Biochemist: How does a small protein grip a surface where greasy side chains lie among charged ones and exposed backbone? That is the problem at this site on a GNAT acetyltransferase domain-containing protein from Polaribacter.

The target sequence is: MIVKAVISDAEKLSEIAMQSKAVWGYSNDGLETWREDLTITPKIFDENYICKYVLDSKIVGFYVLNNSNLDVYILEFLFIDPNYIEKGIGHELLLNAIAISKKAKRLQVLSDPNAEAFYTKYGFKVIDNIKSSIPGRLLPKMELQLR

The starting minibinder, 83 residues long, is: QNYFADFDLQNATDEDREKLIELLAEFADELSEEEVEDLEEIFEEFSTQALFAIFVPDAGEGGGDKESYVRAFRRIIEIFKNN

Co-folded model of the target and the binder:
Amino acid sequence: MIVKAVISDAEKLSEIAMQSKAVWGYSNDGLETWREDLTITPKIFDENYICKYVLDSKIVGFYVLNNSNLDVYILEFLFIDPNYIEKGIGHELLLNAIAISKKAKRLQVLSDPNAEAFYTKYGFKVIDNIKSSIPGRLLPKMELQLR
Amino acid sequence: QNYFADFDLQNATDEDREKLIELLAEFADELSEEEVEDLEEIFEEFSTQALFAIFVPDAGEGGGDKESYVRAFRRIIEIFKNN
């Protein structure tokens, strides 16, 4: 069941984000570099639309959607608890995020390279490659035309 | 029968959109009049790319047959009504 997240969820959402990144084989030192960027703060709740996936009374995934630009929504985060992958949770979260974005013209995501195939499956197209904090590593910026 | 087997969502066209609309019409007897009206509004609001992004992968997980598309149509209606 997908429902709007509340500020008291912030610590758990941050844990899921870190755990999800850890699955891709990043070192512990690399993960600590990203901890600040992956911490879900009250400011993030103030500036974004956040939904969580609840299964068996547990938060097992979430997304963060920025709708401050009326024409271009940005899917800032989409993370799934690693113990719950391959259960269709990412599909349902993305479907929900696309539907919530119905007022926008375009939905963008700055994807982890490991997630590019997931977004490509839904028709997102790479429109740019953005420098990451890791030298020589590029992040695909992807877009789905909505309207 | 899988209505969009091997479909390339990266290159969905207006002709492909018409096929999806024809499925809505073909499946209308499985849907209430209100559900059909809700879907018609959704089809008017979204681009071809968005319609395919929300319906085709979802129906494809269920085999891409009539029942899978009816389920996908109802899922999006529910999301829209609750948001």
């Amino acid at each position: 069941m997908i429902v709007k997240a509340v500020i008291s969820d912030a610590e758990k959402l941050s844990e899921i984000a870190m755990q999800s990144k850890a699955v891709w084989g990043y070192s512990n030192d690399g993960l600590e570099t990203w901890r600040e960027d992956l911490t879900i703060t009250p400011k993030i709740f103030d500036e974004n639309y956040i939904c969580k996936y609840v299964l068996d009374s547990k938060i097992v995934g979430f997304y963060v959607l920025n709708n401050s630009n009326l024409d271009v929504y940005i899917l800032e985060f989409l993370f799934i608890d690693p113990n719950y992958i391959e259960k269709g949770i990412g599909h349902e979260l993305l479907l929900n995020a696309i539907a919530i974005s119905k007022k926008a013209k375009r939905l963008q995501v700055l994807s982890d390279p490991n997630a590019e195939a997931f977004y490509t499956k839904y028709g997102f197209k790479v429109i740019d490659n953005i420098k990451s904090s890791i030298p020589g590593r590029l992040l695909p910026k992807m877009e789905l035309q909505l309207r | 029968q899988n209505y969009f087997a091997d479909f390339d969502l990266q290159n969905a066209t207006d002709e492909d959109r018409e096929k999806l609309i024809e499925l809505l019409a073909e499946f209308a007897d499985e849907l209430s009049e209100e559900e059909v009206e809700d879907l018609e509004e959704i089809f008017e609001e979204f681009s071809t790319q968005a319609l395919f992004a929300i319906f085709v992968p979802d129906a494809g997980e269920g085999g891409g047959d009539k029942e899978s598309y009816v389920r996908a149509f109802r899922r999006i209606i529910e999301i829209f009504k609750n948001n």

Structural biologist: Every structure and outcome we discuss is a computational prediction, with no assay behind it. The site includes the target's helical L95, I98, A99, K102 and Y122, and its terminal stretch from L144 to R147. Each mutant is compared with the reference, the best design so far.

Biochemist: What does A50L do in the binder's third helix?

Structural biologist: It is predicted to bind more weakly. Leucine touches the target's L146 as alanine does, but the binder's A53 and I54 lose the target's L144 and I98. The extra bulk may prop the helix away from the surface.

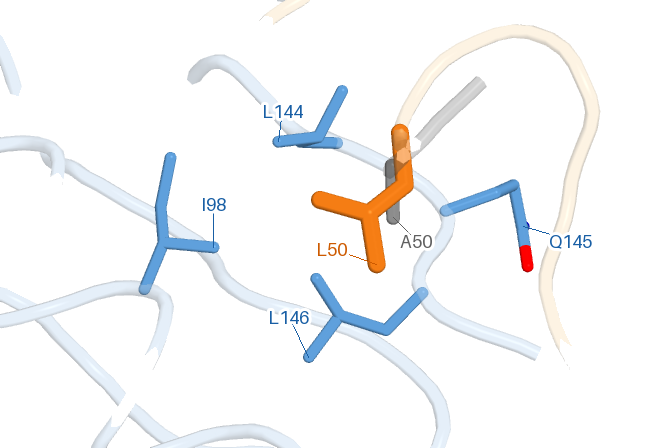
A50L beside target I98, L144, Q145 and L146, with the old side chain gray, the new one orange and target residues blue. In every panel, a dashed line is a polar contact in that particular model; the description keeps to bonds found in a majority of the models.

Biochemist: And F46I, in a binder loop?

Structural biologist: Weaker binding is predicted. Phenylalanine lies against the target's K102, whereas isoleucine meets R147 instead. A flat ring can cover the hydrocarbon stem of a lysine, which a short, branched side chain may struggle to do.

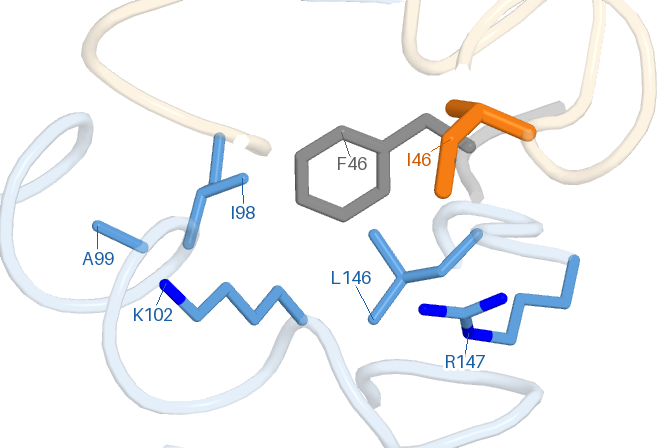
F46I with target I98, A99, K102, L146 and R147.

Biochemist: What about S47I, next door?

Structural biologist: That mutant is predicted to bind far more weakly. The binder's serine hydrogen-bonds to the backbone of target Q145 and L146, and its own backbone pairs with L146. With isoleucine, no reliable bound arrangement emerges. Removing the hydroxyl and adding bulk probably spoils this close polar fit.

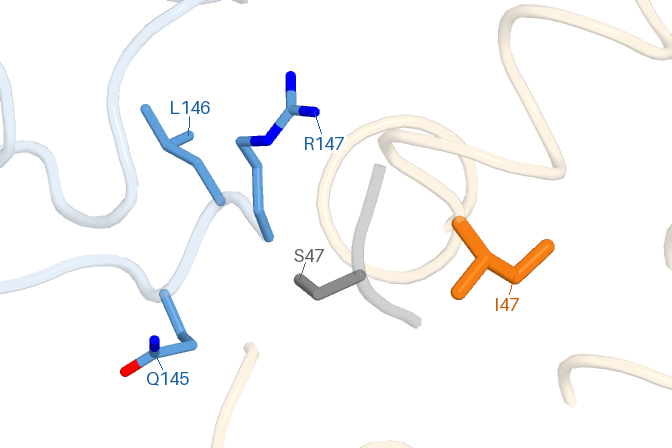
S47I overlaid on the earlier design's pose, with target Q145, L146 and R147.

Biochemist: How does I79Y fare, in the binder's fourth helix?

Structural biologist: Predicted binding is much weaker. Isoleucine rests on the target's L95, while the tyrosine mutant cannot be placed with confidence. I suspect the long, polar-tipped ring suits that hydrophobic spot poorly.

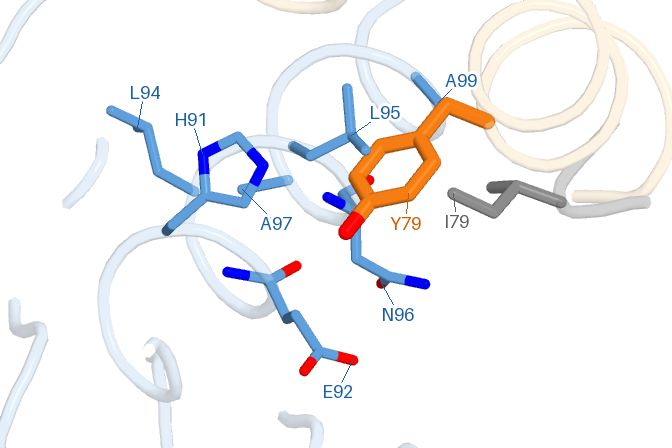
I79Y overlaid on the earlier design's pose, with target residues including E92, L95, N96 and A99.

Biochemist: What happens with F46L?

Structural biologist: This too is predicted to bind more weakly. Leucine gives up the ring's contact with target K102 and only grazes L146, and the binder's P57 loses the target's Y122. Being hydrophobic is apparently not enough at position 46.

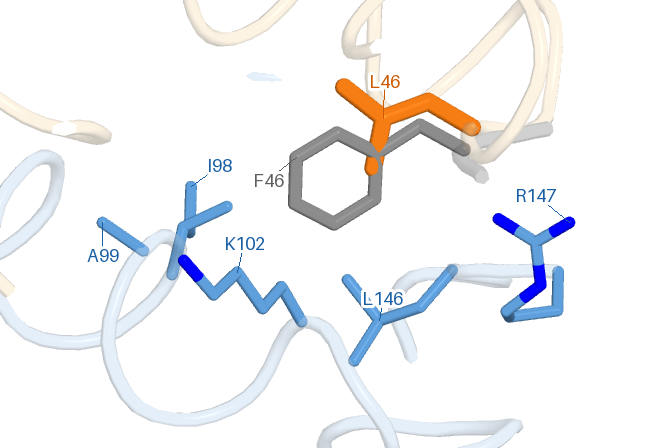
F46L with target I98, A99, K102, L146 and R147.

Biochemist: And Y69H, in the fourth helix?

Structural biologist: It is predicted to bind more tightly, and becomes the reference. Neither residue makes lasting contact with the target. Elsewhere, the binder's A53 gains the target's Y122 as P57 loses it, and S47 drops a hydrogen bond to target L146. Those exchanges don't explain the gain, which could come indirectly through the binder's fold.

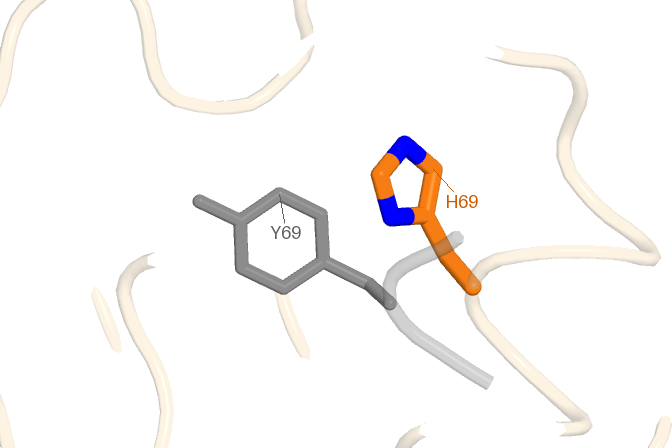
Y69H, with the old binder overlaid on the new pose and no target residue near enough to draw.

Biochemist: With H69 in place, what does F80E do?

Structural biologist: The prediction is far weaker binding. In the reference, the binder's phenylalanine covers target I98 and A99, and with glutamate there is no dependable model of the complex. A carboxylate there would shed water with little to repay the cost, which is the likely trouble.

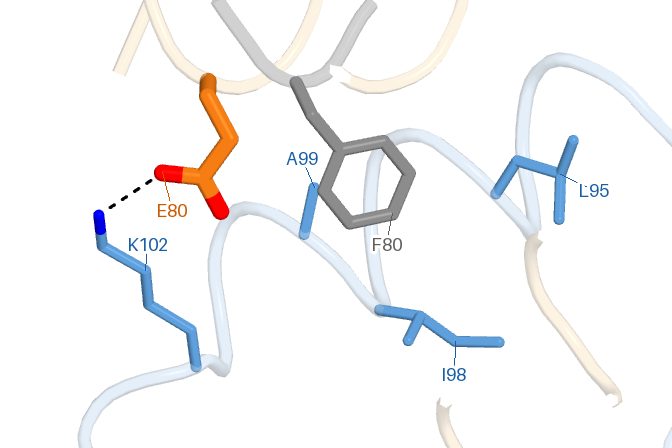
F80E with target L95, I98, A99 and K102.

Biochemist: What about L9I, in the loop near the binder's N-terminus?

Structural biologist: Tighter binding is predicted, so the reference now carries L9I/Y69H. Leucine touches the target's Y122, and isoleucine reaches G123 as well. Branching closer to the backbone may fit better beside a glycine, which has no side chain in the way. The binder's E45 also gains a salt bridge to target R147, while F46 trades target I98 for R147, so the benefit may not be purely local.

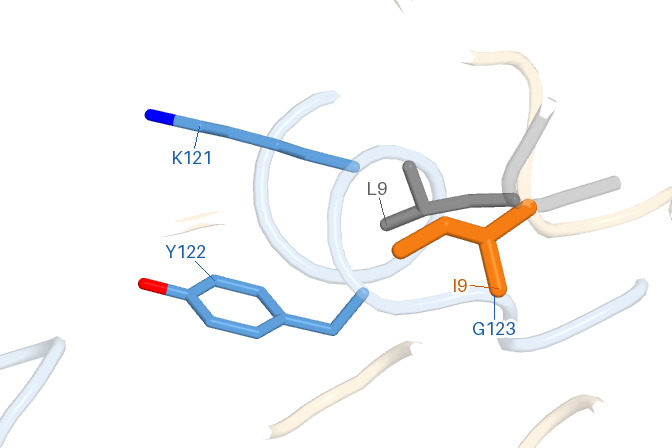
L9I with target K121, Y122 and G123.

Biochemist: How about F7L, in the same loop?

Structural biologist: It is predicted to bind more weakly. Neither side chain holds on to the target, yet the binder's Q10 stops leaning on target K125, and its E45 and F46 lose target R147. The ring might support the loop from within, but the contacts give no direct explanation.

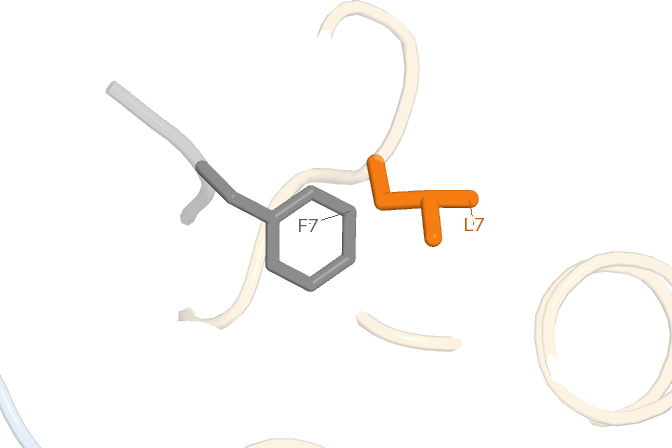
F7L, with the old binder overlaid on the new pose and no target residue near enough to draw.

Biochemist: And K81V, near the binder's C-terminus?

Structural biologist: Predicted binding weakens. The lysine's backbone hydrogen-bonds to target K102, whereas valine makes no persistent contact. Since valine has the same backbone groups, the substitution presumably changes how the tail lies.

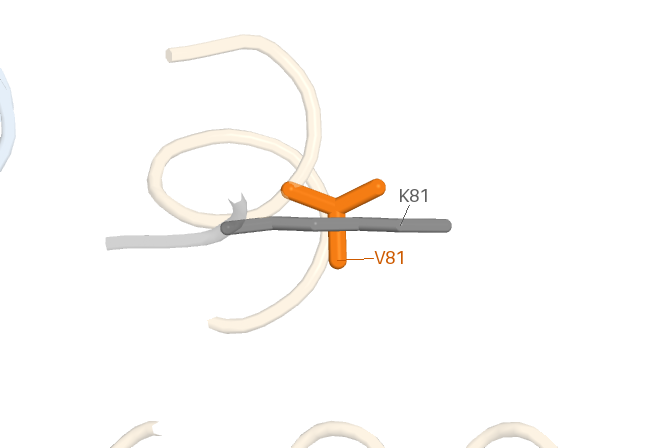
K81V, with the old binder overlaid on the new pose and no target residue near enough to draw.

Biochemist: What does A72G do in the fourth helix?

Structural biologist: The mutant is predicted to bind more weakly. Neither residue engages the target, so direct contacts don't account for it. Glycine generally destabilizes helices, and may loosen the one that presents the binder's I79 and F80.

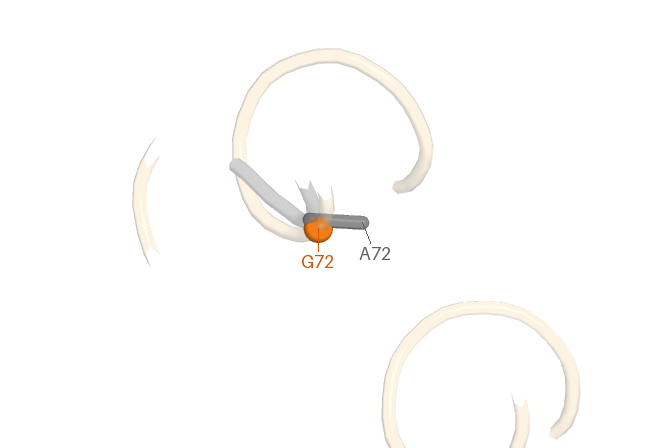
A72G, with no target residue near enough to draw.

Biochemist: And I54V, in the third helix?

Structural biologist: Predicted binding is about the same, and the reference keeps isoleucine. Valine loses the target's I98 and just brushes L95. However, the binder's A50 gains a backbone hydrogen bond with target Q145, and its A53 reaches target L144, which may compensate.

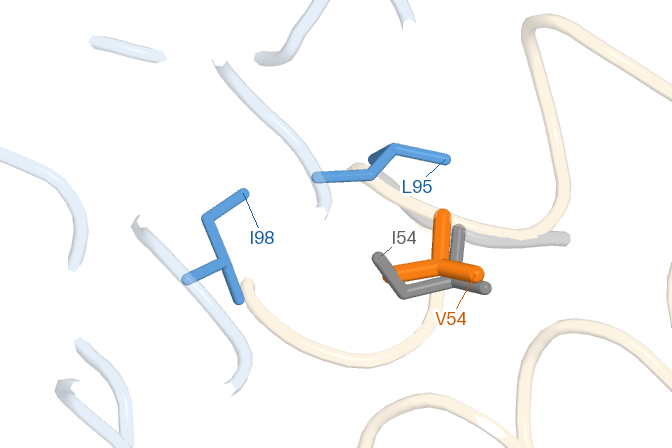
I54V with target L95 and I98.

Biochemist: What comes of F46M?

Structural biologist: It is predicted to bind more weakly. The reference's phenylalanine touches target K102 and R147, while methionine keeps K102 and exchanges R147 for L146. Reaching the lysine is therefore not sufficient, and a rigid ring may fill the space better than a flexible chain.

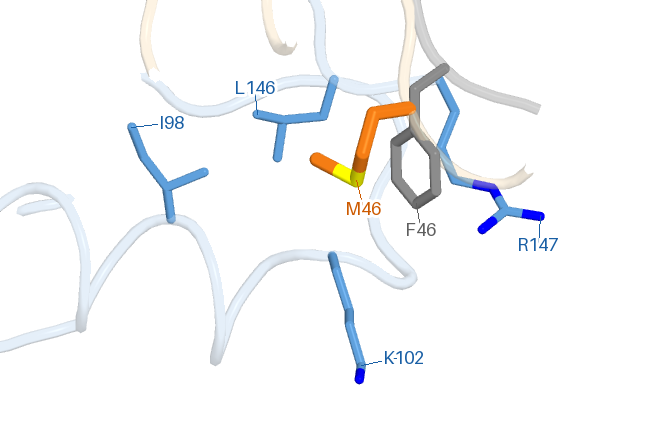
F46M with target I98, K102, L146 and R147.

Biochemist: How does I79Y behave in the L9I/Y69H background?

Structural biologist: Weaker binding is predicted, a milder setback than before. Here isoleucine sits against target L95, I98 and A99. Tyrosine keeps L95 but turns toward the target's I2, E92 and N96, hydrogen-bonding to E92. That new bond apparently cannot make up for leaving the hydrophobic patch.

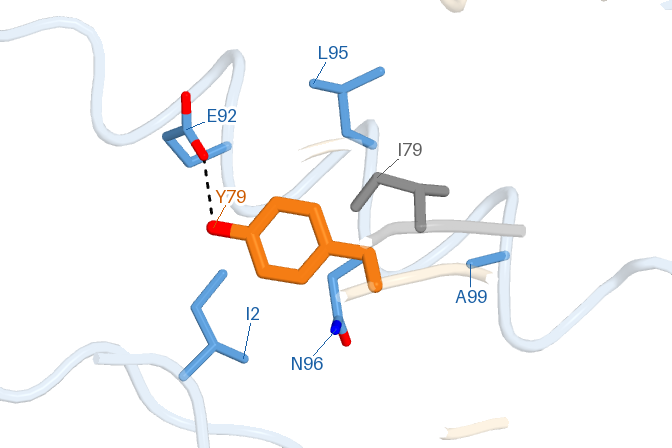
I79Y, with the old binder overlaid on the new pose, beside target I2, E92, L95, N96 and A99.

Biochemist: What about A53V, in the third helix?

Structural biologist: It is predicted to bind far more weakly. Valine keeps alanine's contact with target Y122 and adds L144, but the binder's I9 loses target G123, and its Q10 loses a hydrogen bond to the backbone of target F124. The added bulk may displace that loop, and valine also suits a helix less well.

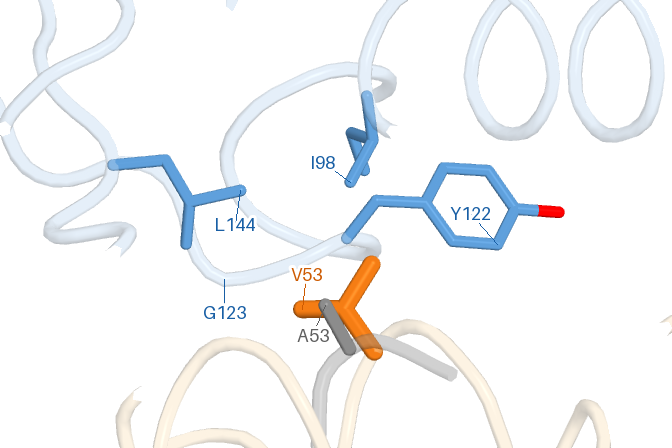
A53V with target I98, Y122, G123 and L144.

Biochemist: And I79M?

Structural biologist: Binding is predicted to be weaker. Methionine retains target L95 and picks up N96, but leaves I98 and A99, as tyrosine does. Both results suggest that compact, branched isoleucine fits this face of the target's helix best.

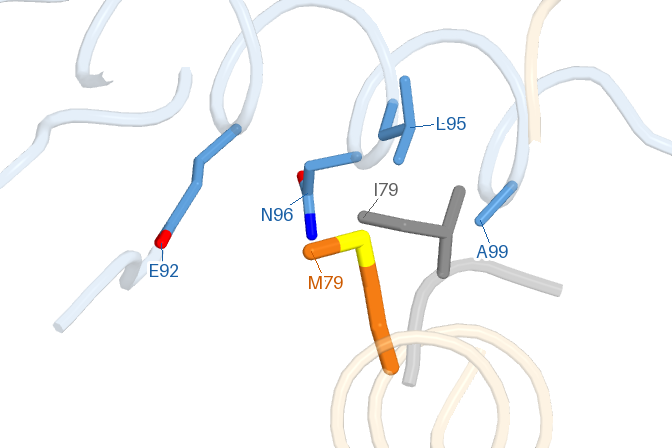
I79M, with the old binder overlaid on the new pose, beside target E92, L95, N96 and A99.

Biochemist: What happens with Q10A, in the N-terminal loop?

Structural biologist: Predicted binding hardly changes, so glutamine stays. Alanine loses the contacts with target T120 and F124, including the hydrogen bond to F124's backbone. It still touches G123 and K125 and keeps its backbone bond to K125. The glutamine side chain seems to add little, perhaps because water is an equally good partner.

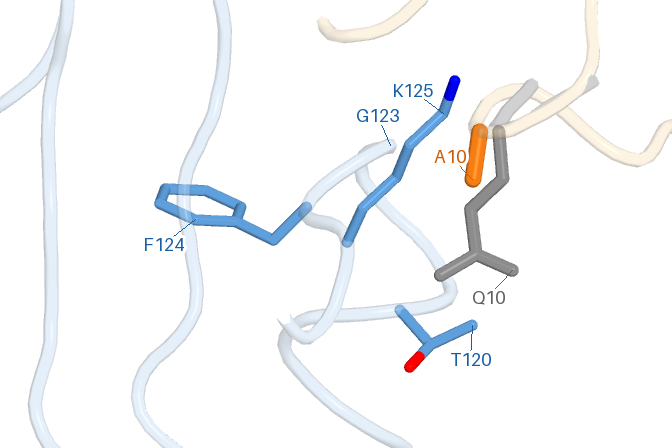
Q10A with target T120, G123, F124 and K125.

Biochemist: How does F46W fare?

Structural biologist: Far weaker binding is predicted. Tryptophan keeps target K102 and R147 and adds L146, while the binder's I79 loses target I98. The contacts alone don't explain so large a drop, though the bigger ring may strain the fit.

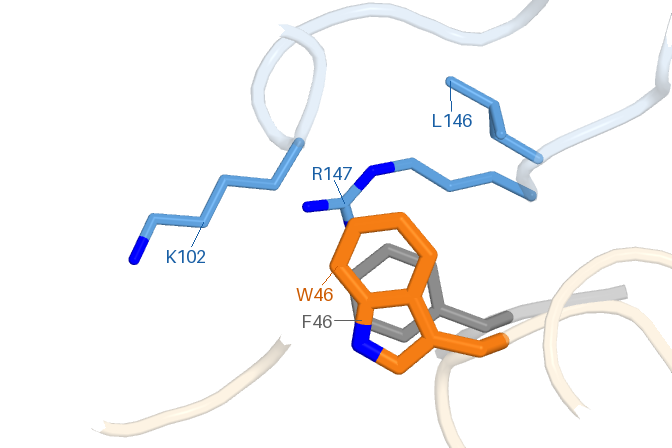
F46W with target K102, L146 and R147.

Biochemist: And K81W?

Structural biologist: It is predicted to bind far more weakly. Tryptophan leans on target K102, but the backbone hydrogen bond to that residue is gone, as with valine. Either replacement may reposition the tail. The binder's E45 and F46 also lose target R147, but that shift recurs with unrelated substitutions, so I wouldn't treat it as the cause.

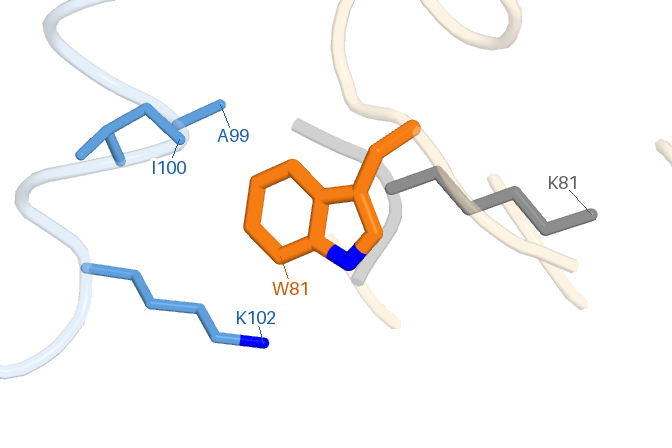
K81W, with the old binder overlaid on the new pose, beside target A99, I100 and K102.

Biochemist: Which design comes out best overall?

Structural biologist: L9I/Y69H, which is predicted to bind far more tightly than the starting design, with a confidently modelled interface.

Its sequence is: QNYFADFDIQNATDEDREKLIELLAEFADELSEEEVEDLEEIFEEFSTQALFAIFVPDAGEGGGDKESHVRAFRRIIEIFKNN

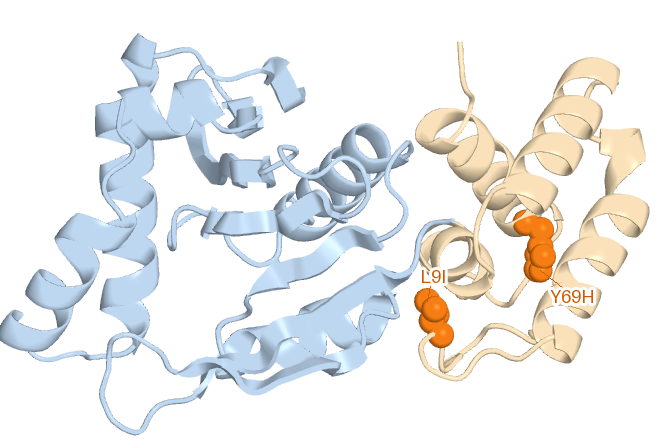
The final complex, with the target pale blue, the binder pale orange and the side chains that differ from the start as orange spheres.

Biochemist: So what does this target want from a binder?

Structural biologist: The predictions favor closely fitted hydrophobic side chains alongside hydrogen bonds to the target's backbone. On the binder, that means I79 and F80 against the target helix bearing L95, I98 and A99, and I9 against target Y122 and G123. Position 46 prefers phenylalanine, between target K102 and R147, to every alternative tried. Position 47 calls for a small polar serine to meet the backbone of target Q145 and L146, and positions 50 and 53 do best as alanine.

They also favor keeping K81, with its backbone bond to target K102, and F7, H69 and A72, whose effects appear indirect. The binder tolerates alanine at 10 and valine at 54. Avoid bulk at 47, 50 and 53, longer side chains at 79, a negative charge at 80, and tryptophan at 46 or 81. At this site, a larger side chain that touches more of the target is often predicted to bind more weakly.